Antibody recognition of the Arabidopsis receptor-like kinase SD3-1

A site built largely from loops poses a mixed chemical problem. Its exposed backbone and polar side chains are already satisfied by water, so a binder must replace the hydrogen bonds it displaces while fitting the nonpolar groups nearby. The site considered here belongs to the G-type lectin S-receptor-like serine/threonine-protein kinase SD3-1 of Arabidopsis thaliana, and the binder is an antibody Fv.

Target sequence: EIQLGSKLVVGENTLWVSNNGDFALGFFNPPGLLNRFSIGIWFNSNSIPYDQRKVVWVAGAGVVVSDNSSYFELTRNGELVLFDSLLGVPVWNSKTNRFSVSSALLRDDGNLVLLKDREEIVWQSFG

Starting design: VH: QVQLQESGPGLVKPSQTLSLTCSFSGFSFSVSGYIVGWIRQPSGKGLEWLAHIYHSGMTLYNPSLKSRLTISKDTSKNQVSLKITSVTAADTAVYFCARIRYDWFRAYTAMDVWGQGTLVTVSS VL: DIQMTQSTSSLSASVGDRVTITCRASQSISNYLSWYQQKPGKAVKLLIYDASNLETGVPSRFSGSGSGTDYTLTISSLQQEDFATYFCQQWNNFPLTFGQGTKLEIK

Modelled complex:
Amino acid sequence: EIQLGSKLVVGENTLWVSNNGDFALGFFNPPGLLNRFSIGIWFNSNSIPYDQRKVVWVAGAGVVVSDNSSYFELTRNGELVLFDSLLGVPVWNSKTNRFSVSSALLRDDGNLVLLKDREEIVWQSFG
Amino acid sequence: QVQLQESGPGLVKPSQTLSLTCSFSGFSFSVSGYIVGWIRQPSGKGLEWLAHIYHSGMTLYNPSLKSRLTISKDTSKNQVSLKITSVTAADTAVYFCARIRYDWFRAYTAMDVWGQGTLVTVSS
Amino acid sequence: DIQMTQSTSSLSASVGDRVTITCRASQSISNYLSWYQQKPGKAVKLLIYDASNLETGVPSRFSGSGSGTDYTLTISSLQQEDFATYFCQQWNNFPLTFGQGTKLEIK
Repeated sequence: EIQLGSKLVVGENTLWVSNNGDFALGFFNPPGLLNRFSIGIWFNSNSIPYDQRKVVWVAGAGVVVSDNSSYFELTRNGELVLFDSLLGVPVWNSKTNRFSVSSALLRDDGNLVLLKDREEIVWQSFG
Repeated sequence: QVQLQESGPGLVKPSQTLSLTCSFSGFSFSVSGYIVGWIRQPSGKGLEWLAHIYHSGMTLYNPSLKSRLTISKDTSKNQVSLKITSVTAADTAVYFCARIRYDWFRAYTAMDVWGQGTLVTVSS
Repeated sequence: DIQMTQSTSSLSASVGDRVTITCRASQSISNYLSWYQQKPGKAVKLLIYDASNLETGVPSRFSGSGSGTDYTLTISSLQQEDFATYFCQQWNNFPLTFGQGTKLEIK
């Protein structure tokens, strides 16, 4: 379960992983782009070469950041925010700051969900 | 020990196709996050990136040369080949292959190992 | 295309000198920059990646710095084996582009 304030940073090789380990959420370099990074969810298997991994969801329909200090955060206000540190602005957010989000969960079906009271889904990636 | 070595014809006549092969050892093509690319250096000039290829077969080409370039791989032989069609004297250069360090999370970082280069002269 | 400019094409220096080689990009490249060393008849050697990270096996007298459009390679105490041509190269956009090189010669 992903707590408020949790952050992923470009280049730190950190991931949010589903409970059964089948799915991972993190930064990746879309094939054919040069040092551009998206947030995505993919099937988490060490046997699949990087350039053959299938991304099942991307934040903001594929919006990218370019700086190695850029980050993806579940803010303390309950928003998912993709921030480009070179530009100094968010490039995408979930718009959930008024939804009383308490946490996030990457489910075993690959759906990223934002939860109220650790139970109620108030936002989801597959929505 | 990681090694790359270029082989080519040495001399090519104008209008013909230049074929180059990069043979490498000490790494597997996509298992450790590596890509193979081609760079050339005409005499008295700087380095020019030509193309590179992923394990998947996806390719990227320098747009200034794209219509004349074909890069391909033979994974079973640990080889990457480059063809340049319709060559002219401007294609006379030392041709290098290089390993490009690529990581799903950190993207491109360096051409970390190069071959020694092979001279190709285009002359009638 | 991003143009990489090394304003000095040739430098003369003596063993023991501190040497600085500069590289300017035509736009910000966010520290996506490598430095290479080229000697005649030898394979090109990577020195620095991500603007400031020393490649494994490269002597600590080499260092890289800079940000935005302006980058430098420094050799703190020049050795005889350091006489070579040095190139910068950007990883910010395709096509990949190199500086034209700075040749470091014995004074």

Every structure and outcome below is computed, and none is a laboratory measurement. Heavy- and light-chain residues carry the prefixes H: and L:, target residues carry none, and numbering is sequential along each chain. Each trial makes replacements in the parent, the best design up to that point. The first parent is the starting design, which has no reliably predicted position on the target.

Trial 1. After H:A107S/L:Y32D, the binder is predicted to hold the target more loosely than the parent does. The replacements add a hydroxyl to CDR-H3 and exchange an aromatic ring for a carboxylate in CDR-L1. Neither design is placed with confidence, so contacts cannot explain the decline. The parent stays.

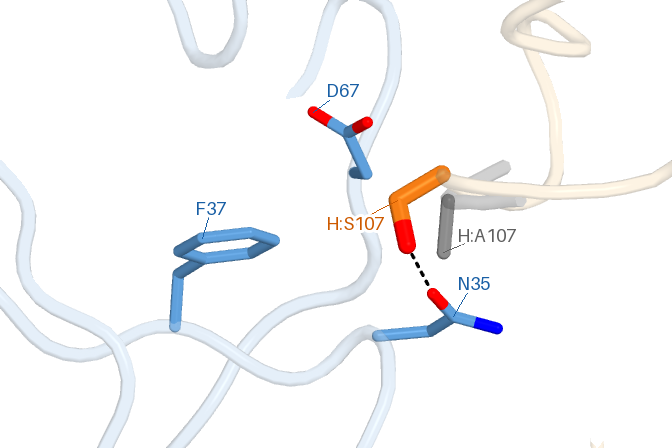
H:A107S near target N35, F37 and D67, with the old binder laid onto the new pose; in close-ups the old side chain is gray, the new one orange and target residues blue. In every panel, a dashed line is a polar contact in that particular model; the description keeps to bonds found in a majority of the models.

Trial 2. Following H:Y102S, the target is expected to be bound about as well as by the parent. CDR-H3 loses a ring, but with the binding geometry uncertain before and after, the tie says little about what that ring could do in a settled interface. The replacement is not kept.

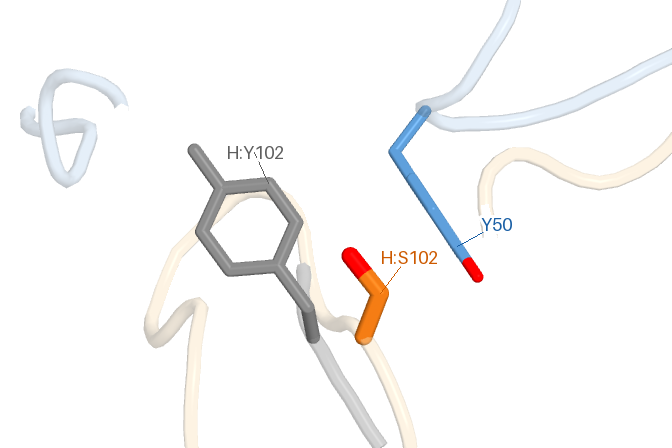
H:Y102S near target Y50, with the old binder laid onto the new pose.

Trial 3. In the H:V31T/H:A107G variant, the modelled interaction is greatly strengthened. A well-defined complex appears, in which H:T31 of CDR-H1 hydrogen-bonds through its backbone to Q52 and H:G107 grazes N29. Glycine may give CDR-H3 room or a backbone shape that alanine and serine do not, although neither replacement is tested alone. This variant becomes the parent.

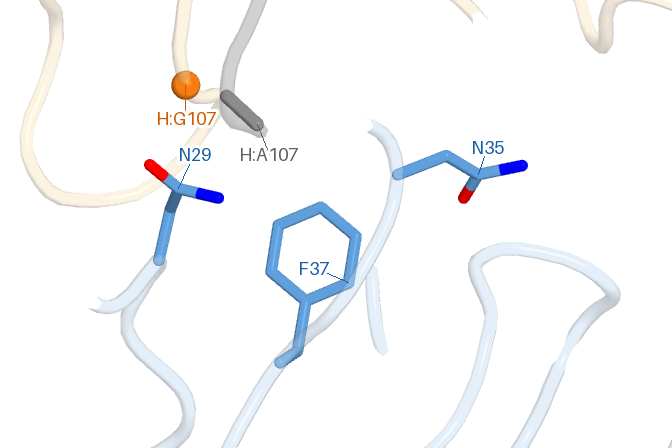
H:A107G with target N29, N35 and F37.

Trial 4. After H:I35T/H:W104G/L:N92L, the predicted hold on the target is far looser than the parent's. In the parent, H:W104 of CDR-H3 lies against F28, W42, Y50, R53 and V55 and forms a main-chain hydrogen bond with the backbone of N29. L:N92 hydrogen-bonds to N35, while H:I35 has no consistent partner. The variant can no longer be placed reliably and is dropped. Removal of the broad indole is a plausible cause, but the other replacements may contribute.

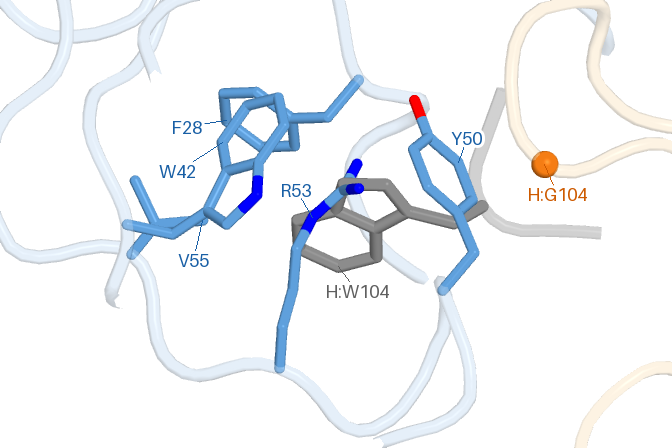
H:W104G with target F28, W42, Y50, R53 and V55.

Trial 5. Following H:F105Y/H:R106W, the target is predicted to be bound far worse than by the parent. H:Y105 retains the phenylalanine's contacts with N13, L15, W42 and Y50 and adds a hydrogen bond to R53. H:W106 rests against G11, giving up the arginine's salt bridge to D67. The binder shifts, finding new packing at P49, Y50 and D51 but losing hydrogen bonds to Q52, D51 and the N29 backbone. The charge pair may help hold CDR-H3 in register. Neither replacement is retained.

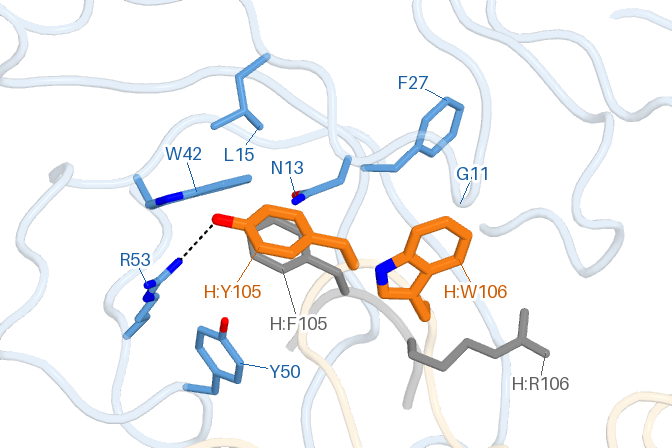
H:F105Y/H:R106W with target G11, N13, L15, W42, Y50 and R53.

Trial 6. In the H:T31H/H:I35T/H:F105L variant, the computed interaction is weakened. H:H31 trades the bond to Q52 for one to the S47 backbone and meets P49, while H:T35, like the isoleucine, finds no steady partner. H:L105 still reaches N13 and W42 but no longer L15 or Y50, suggesting that leucine covers this patch less fully than a ring. New contacts by H:Y54 and H:H55 accompany losses by H:G33, H:Y102 and H:Y108, so the cause may be shared. The parent stays.

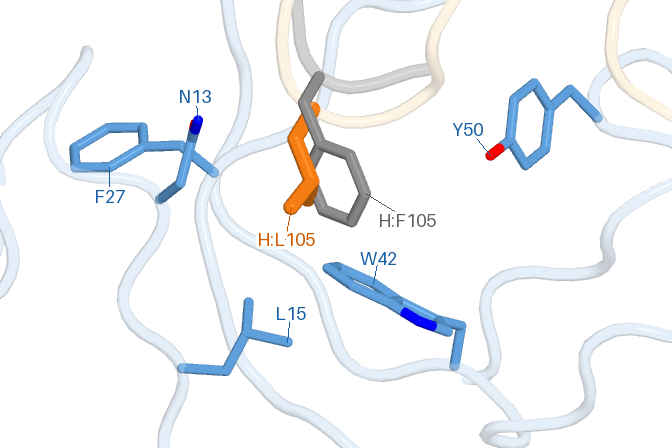
H:F105L with target N13, L15, F27, W42 and Y50.

Trial 7. After H:I35Y/H:M58I/L:F94Y, the binder is predicted to hold the target more tightly than the parent does. H:Y35 hydrogen-bonds to the G32 backbone, plausibly because tyrosine combines a polar tip with a reach that isoleucine and threonine lack. H:I58 keeps the methionine's contact with P31, and L:Y94 keeps the phenylalanine's with L34. Nearby, H:Y54 gains packing against P31 and a hydrogen bond to D51, and H:W104 exchanges R53 for D51. The credit cannot be divided, and all three replacements pass into the new parent.

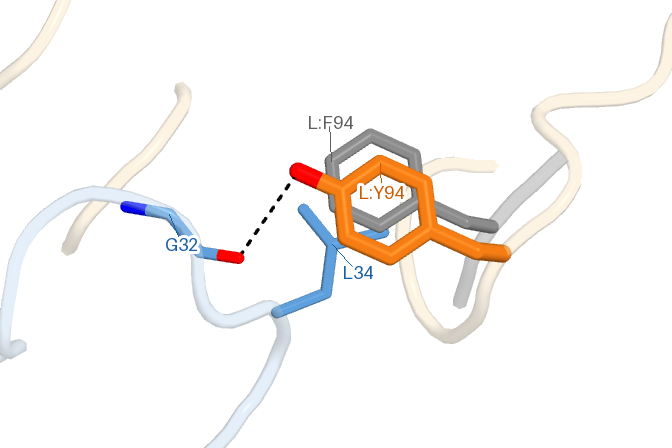
L:F94Y with target G32 and L34.

Trial 8. Following H:I58F, the target is expected to be bound worse than by the parent. This CDR-H2 side chain moves from P31 to G32. H:Y54 loses its hold on P31 and D51, and H:W104 returns from D51 to R53, although H:Y108 gains contact with P31 and G32. The rigid ring seems to fit beside the proline less well than an aliphatic chain, unsettling its neighbors. Isoleucine stays.

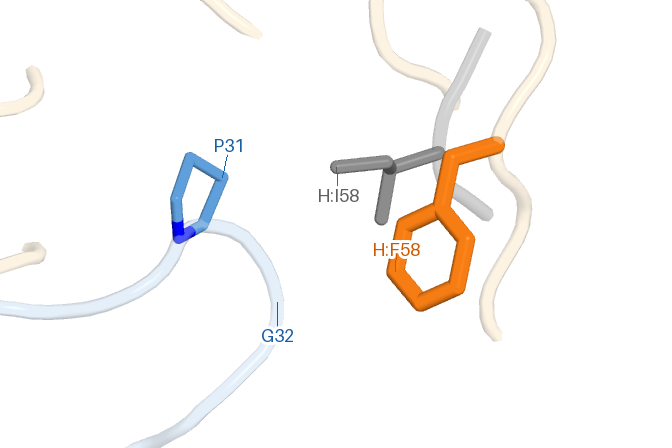
H:I58F with target P31 and G32.

Trial 9. In the L:W91H variant, the predicted interaction is essentially preserved. Either ring at this CDR-L3 position only brushes L34, so the smaller one presumably gives up little. H:S32 gains a hydrogen bond to D51 and contact with Q52 without evident benefit, and the parent is unchanged.

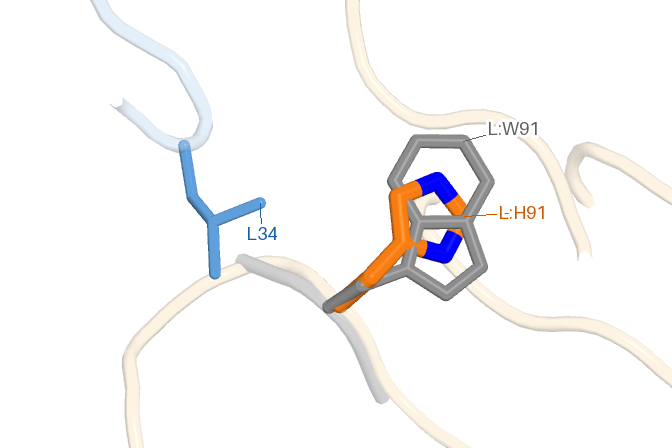
L:W91H with target L34.

Trial 10. After H:Y35E/L:W91D, the modelled binder holds on more loosely than the parent. H:E35 forfeits the hydrogen bond to the G32 backbone and sets a negative charge near D51. H:Y54 loses its bond to D51 and engages G32, while H:Y102 leaves P31. Since L:D91 remains at the fringe of L34, repulsion and the lost bond at H:E35 are the likelier explanation, though this is not isolated. Both replacements are dropped.

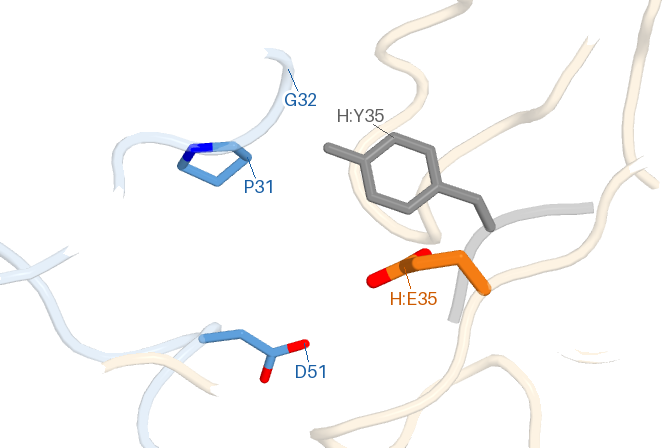
H:Y35E with target P31, G32 and D51.

Trial 11. Following H:L60N/L:W91Y, the target is predicted to be bound slightly better than by the parent. Where leucine only skims G32, H:N60 of CDR-H2 sits against it and hydrogen-bonds to its backbone. Glycine leaves its main chain accessible, which probably suits a small amide. L:Y91 stays in marginal contact with L34, and L:Y94 now also meets G32. The pair is carried forward into the new parent.

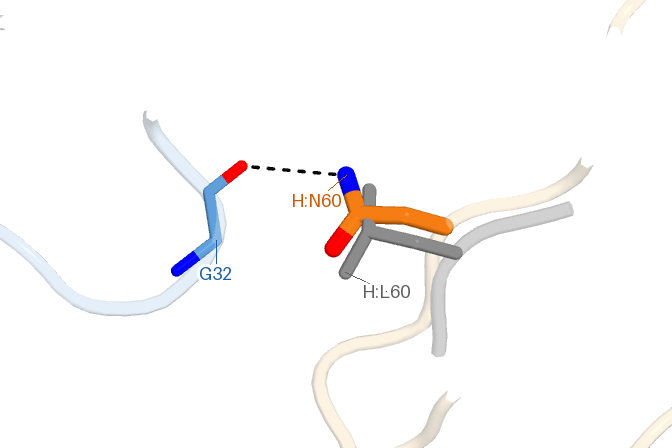
H:L60N with target G32.

Trial 12. In the H:S32N/H:Y102M variant, the computed interaction is weakened. H:N32 turns the serine's glancing contact into packing against D51 and hydrogen bonds to the D51 and R53 backbone. H:M102 still meets N29 and P31 but lacks the tyrosine's bond to the N29 backbone and its contact with D51. H:Y54, H:H55 and H:W104 also lose interactions with D51. The new bonds apparently do not repay disruption of the existing network, and the parent stays.

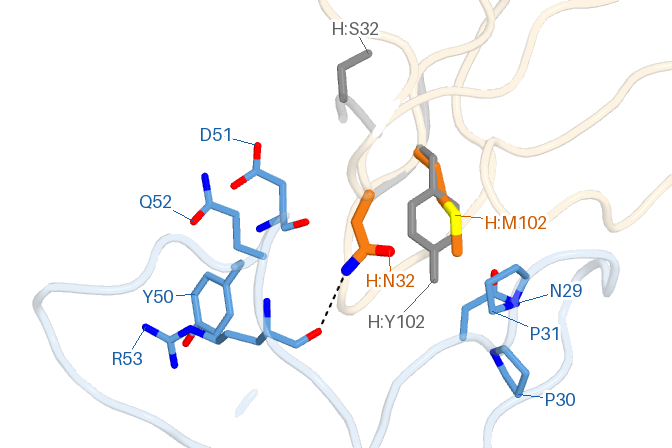
H:S32N/H:Y102M with target N29, P30, P31, Y50, D51, Q52 and R53.

Trial 13. After H:Y54G/H:W104M, the binder is expected to hold the target far more loosely than the parent does. H:G54 scarcely reaches D51, losing the tyrosine's hydrogen bond there and its packing against P31. H:M104 keeps W42 and Y50 but loses F28, D51, V55 and the backbone pairing with N29. The binder shifts, and the bonds from H:Y35 and H:N60 to G32 break. As in trial 4, the result suggests that the indole anchors the complex, but again it is not removed alone. The variant is dropped.

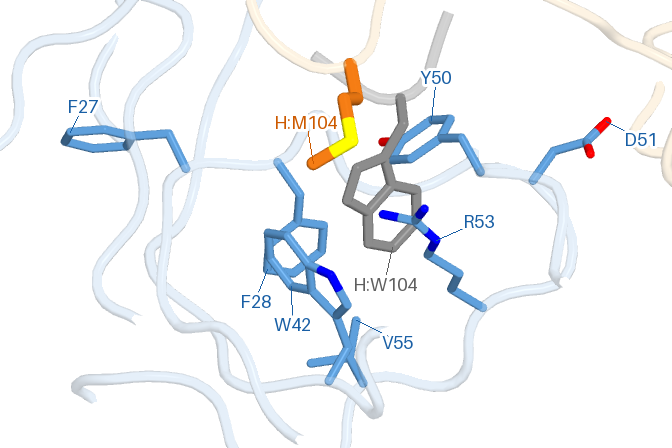
H:W104M with target F27, F28, W42, Y50, D51, R53 and V55.

Trial 14. Following L:Y91L, the target is predicted to be bound about as well as by the parent. Leucine, like tyrosine, only grazes L34. Contacts redistribute nearby, with H:Y108 taking over packing against G32 from H:N60 and L:Y94. The tie fits a peripheral position, and tyrosine is retained.

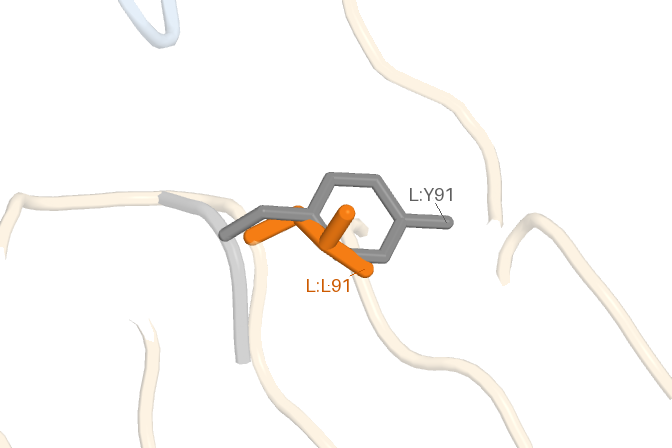
L:Y91L, with no target residue close enough to be drawn.

The best design overall is that of trial 11, which carries H:V31T/H:I35Y/H:M58I/H:L60N/H:A107G/L:W91Y/L:F94Y. Its interface is modelled with confidence, and its predicted binding is far better than that of the starting design.

Final design: VH: QVQLQESGPGLVKPSQTLSLTCSFSGFSFSTSGYYVGWIRQPSGKGLEWLAHIYHSGITNYNPSLKSRLTISKDTSKNQVSLKITSVTAADTAVYFCARIRYDWFRGYTAMDVWGQGTLVTVSS VL: DIQMTQSTSSLSASVGDRVTITCRASQSISNYLSWYQQKPGKAVKLLIYDASNLETGVPSRFSGSGSGTDYTLTISSLQQEDFATYFCQQYNNYPLTFGQGTKLEIK

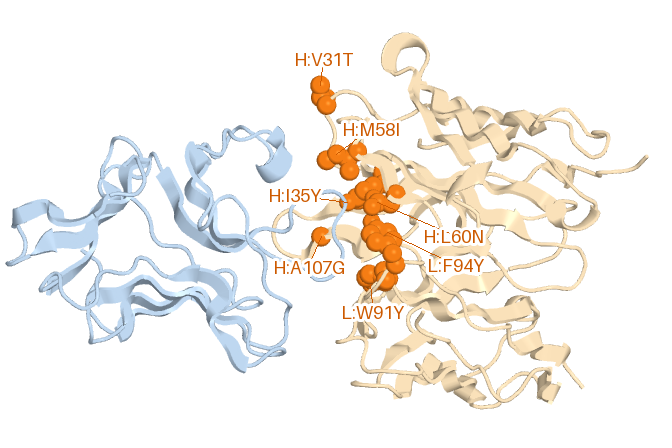
The final complex, with the target pale blue, the binder pale orange and side chains that differ from the start as orange spheres.

For this target, the predictions favor an aromatic center in CDR-H3. H:W104 spans F28, W42, Y50, D51 and V55, H:F105 covers N13, W42 and Y50, and H:Y102 combines packing with a bond to the N29 backbone. Beside them, H:R106 supplies a positive charge for D67. H:G107 and H:T31 are favored as a pair.

Around that center, the predictions favor neutral hydrogen-bonding side chains of suitable reach: H:Y35, H:N60 and L:Y94 for the G32 backbone, H:Y54 and H:H55 for D51, L:N92 for N35 and L:Y32 for D67. The aliphatic H:I58 suits P31, while light-chain position 91 tolerates several side chains. The predictions disfavor phenylalanine in place of H:I58 and, on the evidence of combined replacements, an acid near D51, smaller substitutes for the central aromatics, loss of the salt bridge, and new hydrogen bonds that come at the expense of the established network.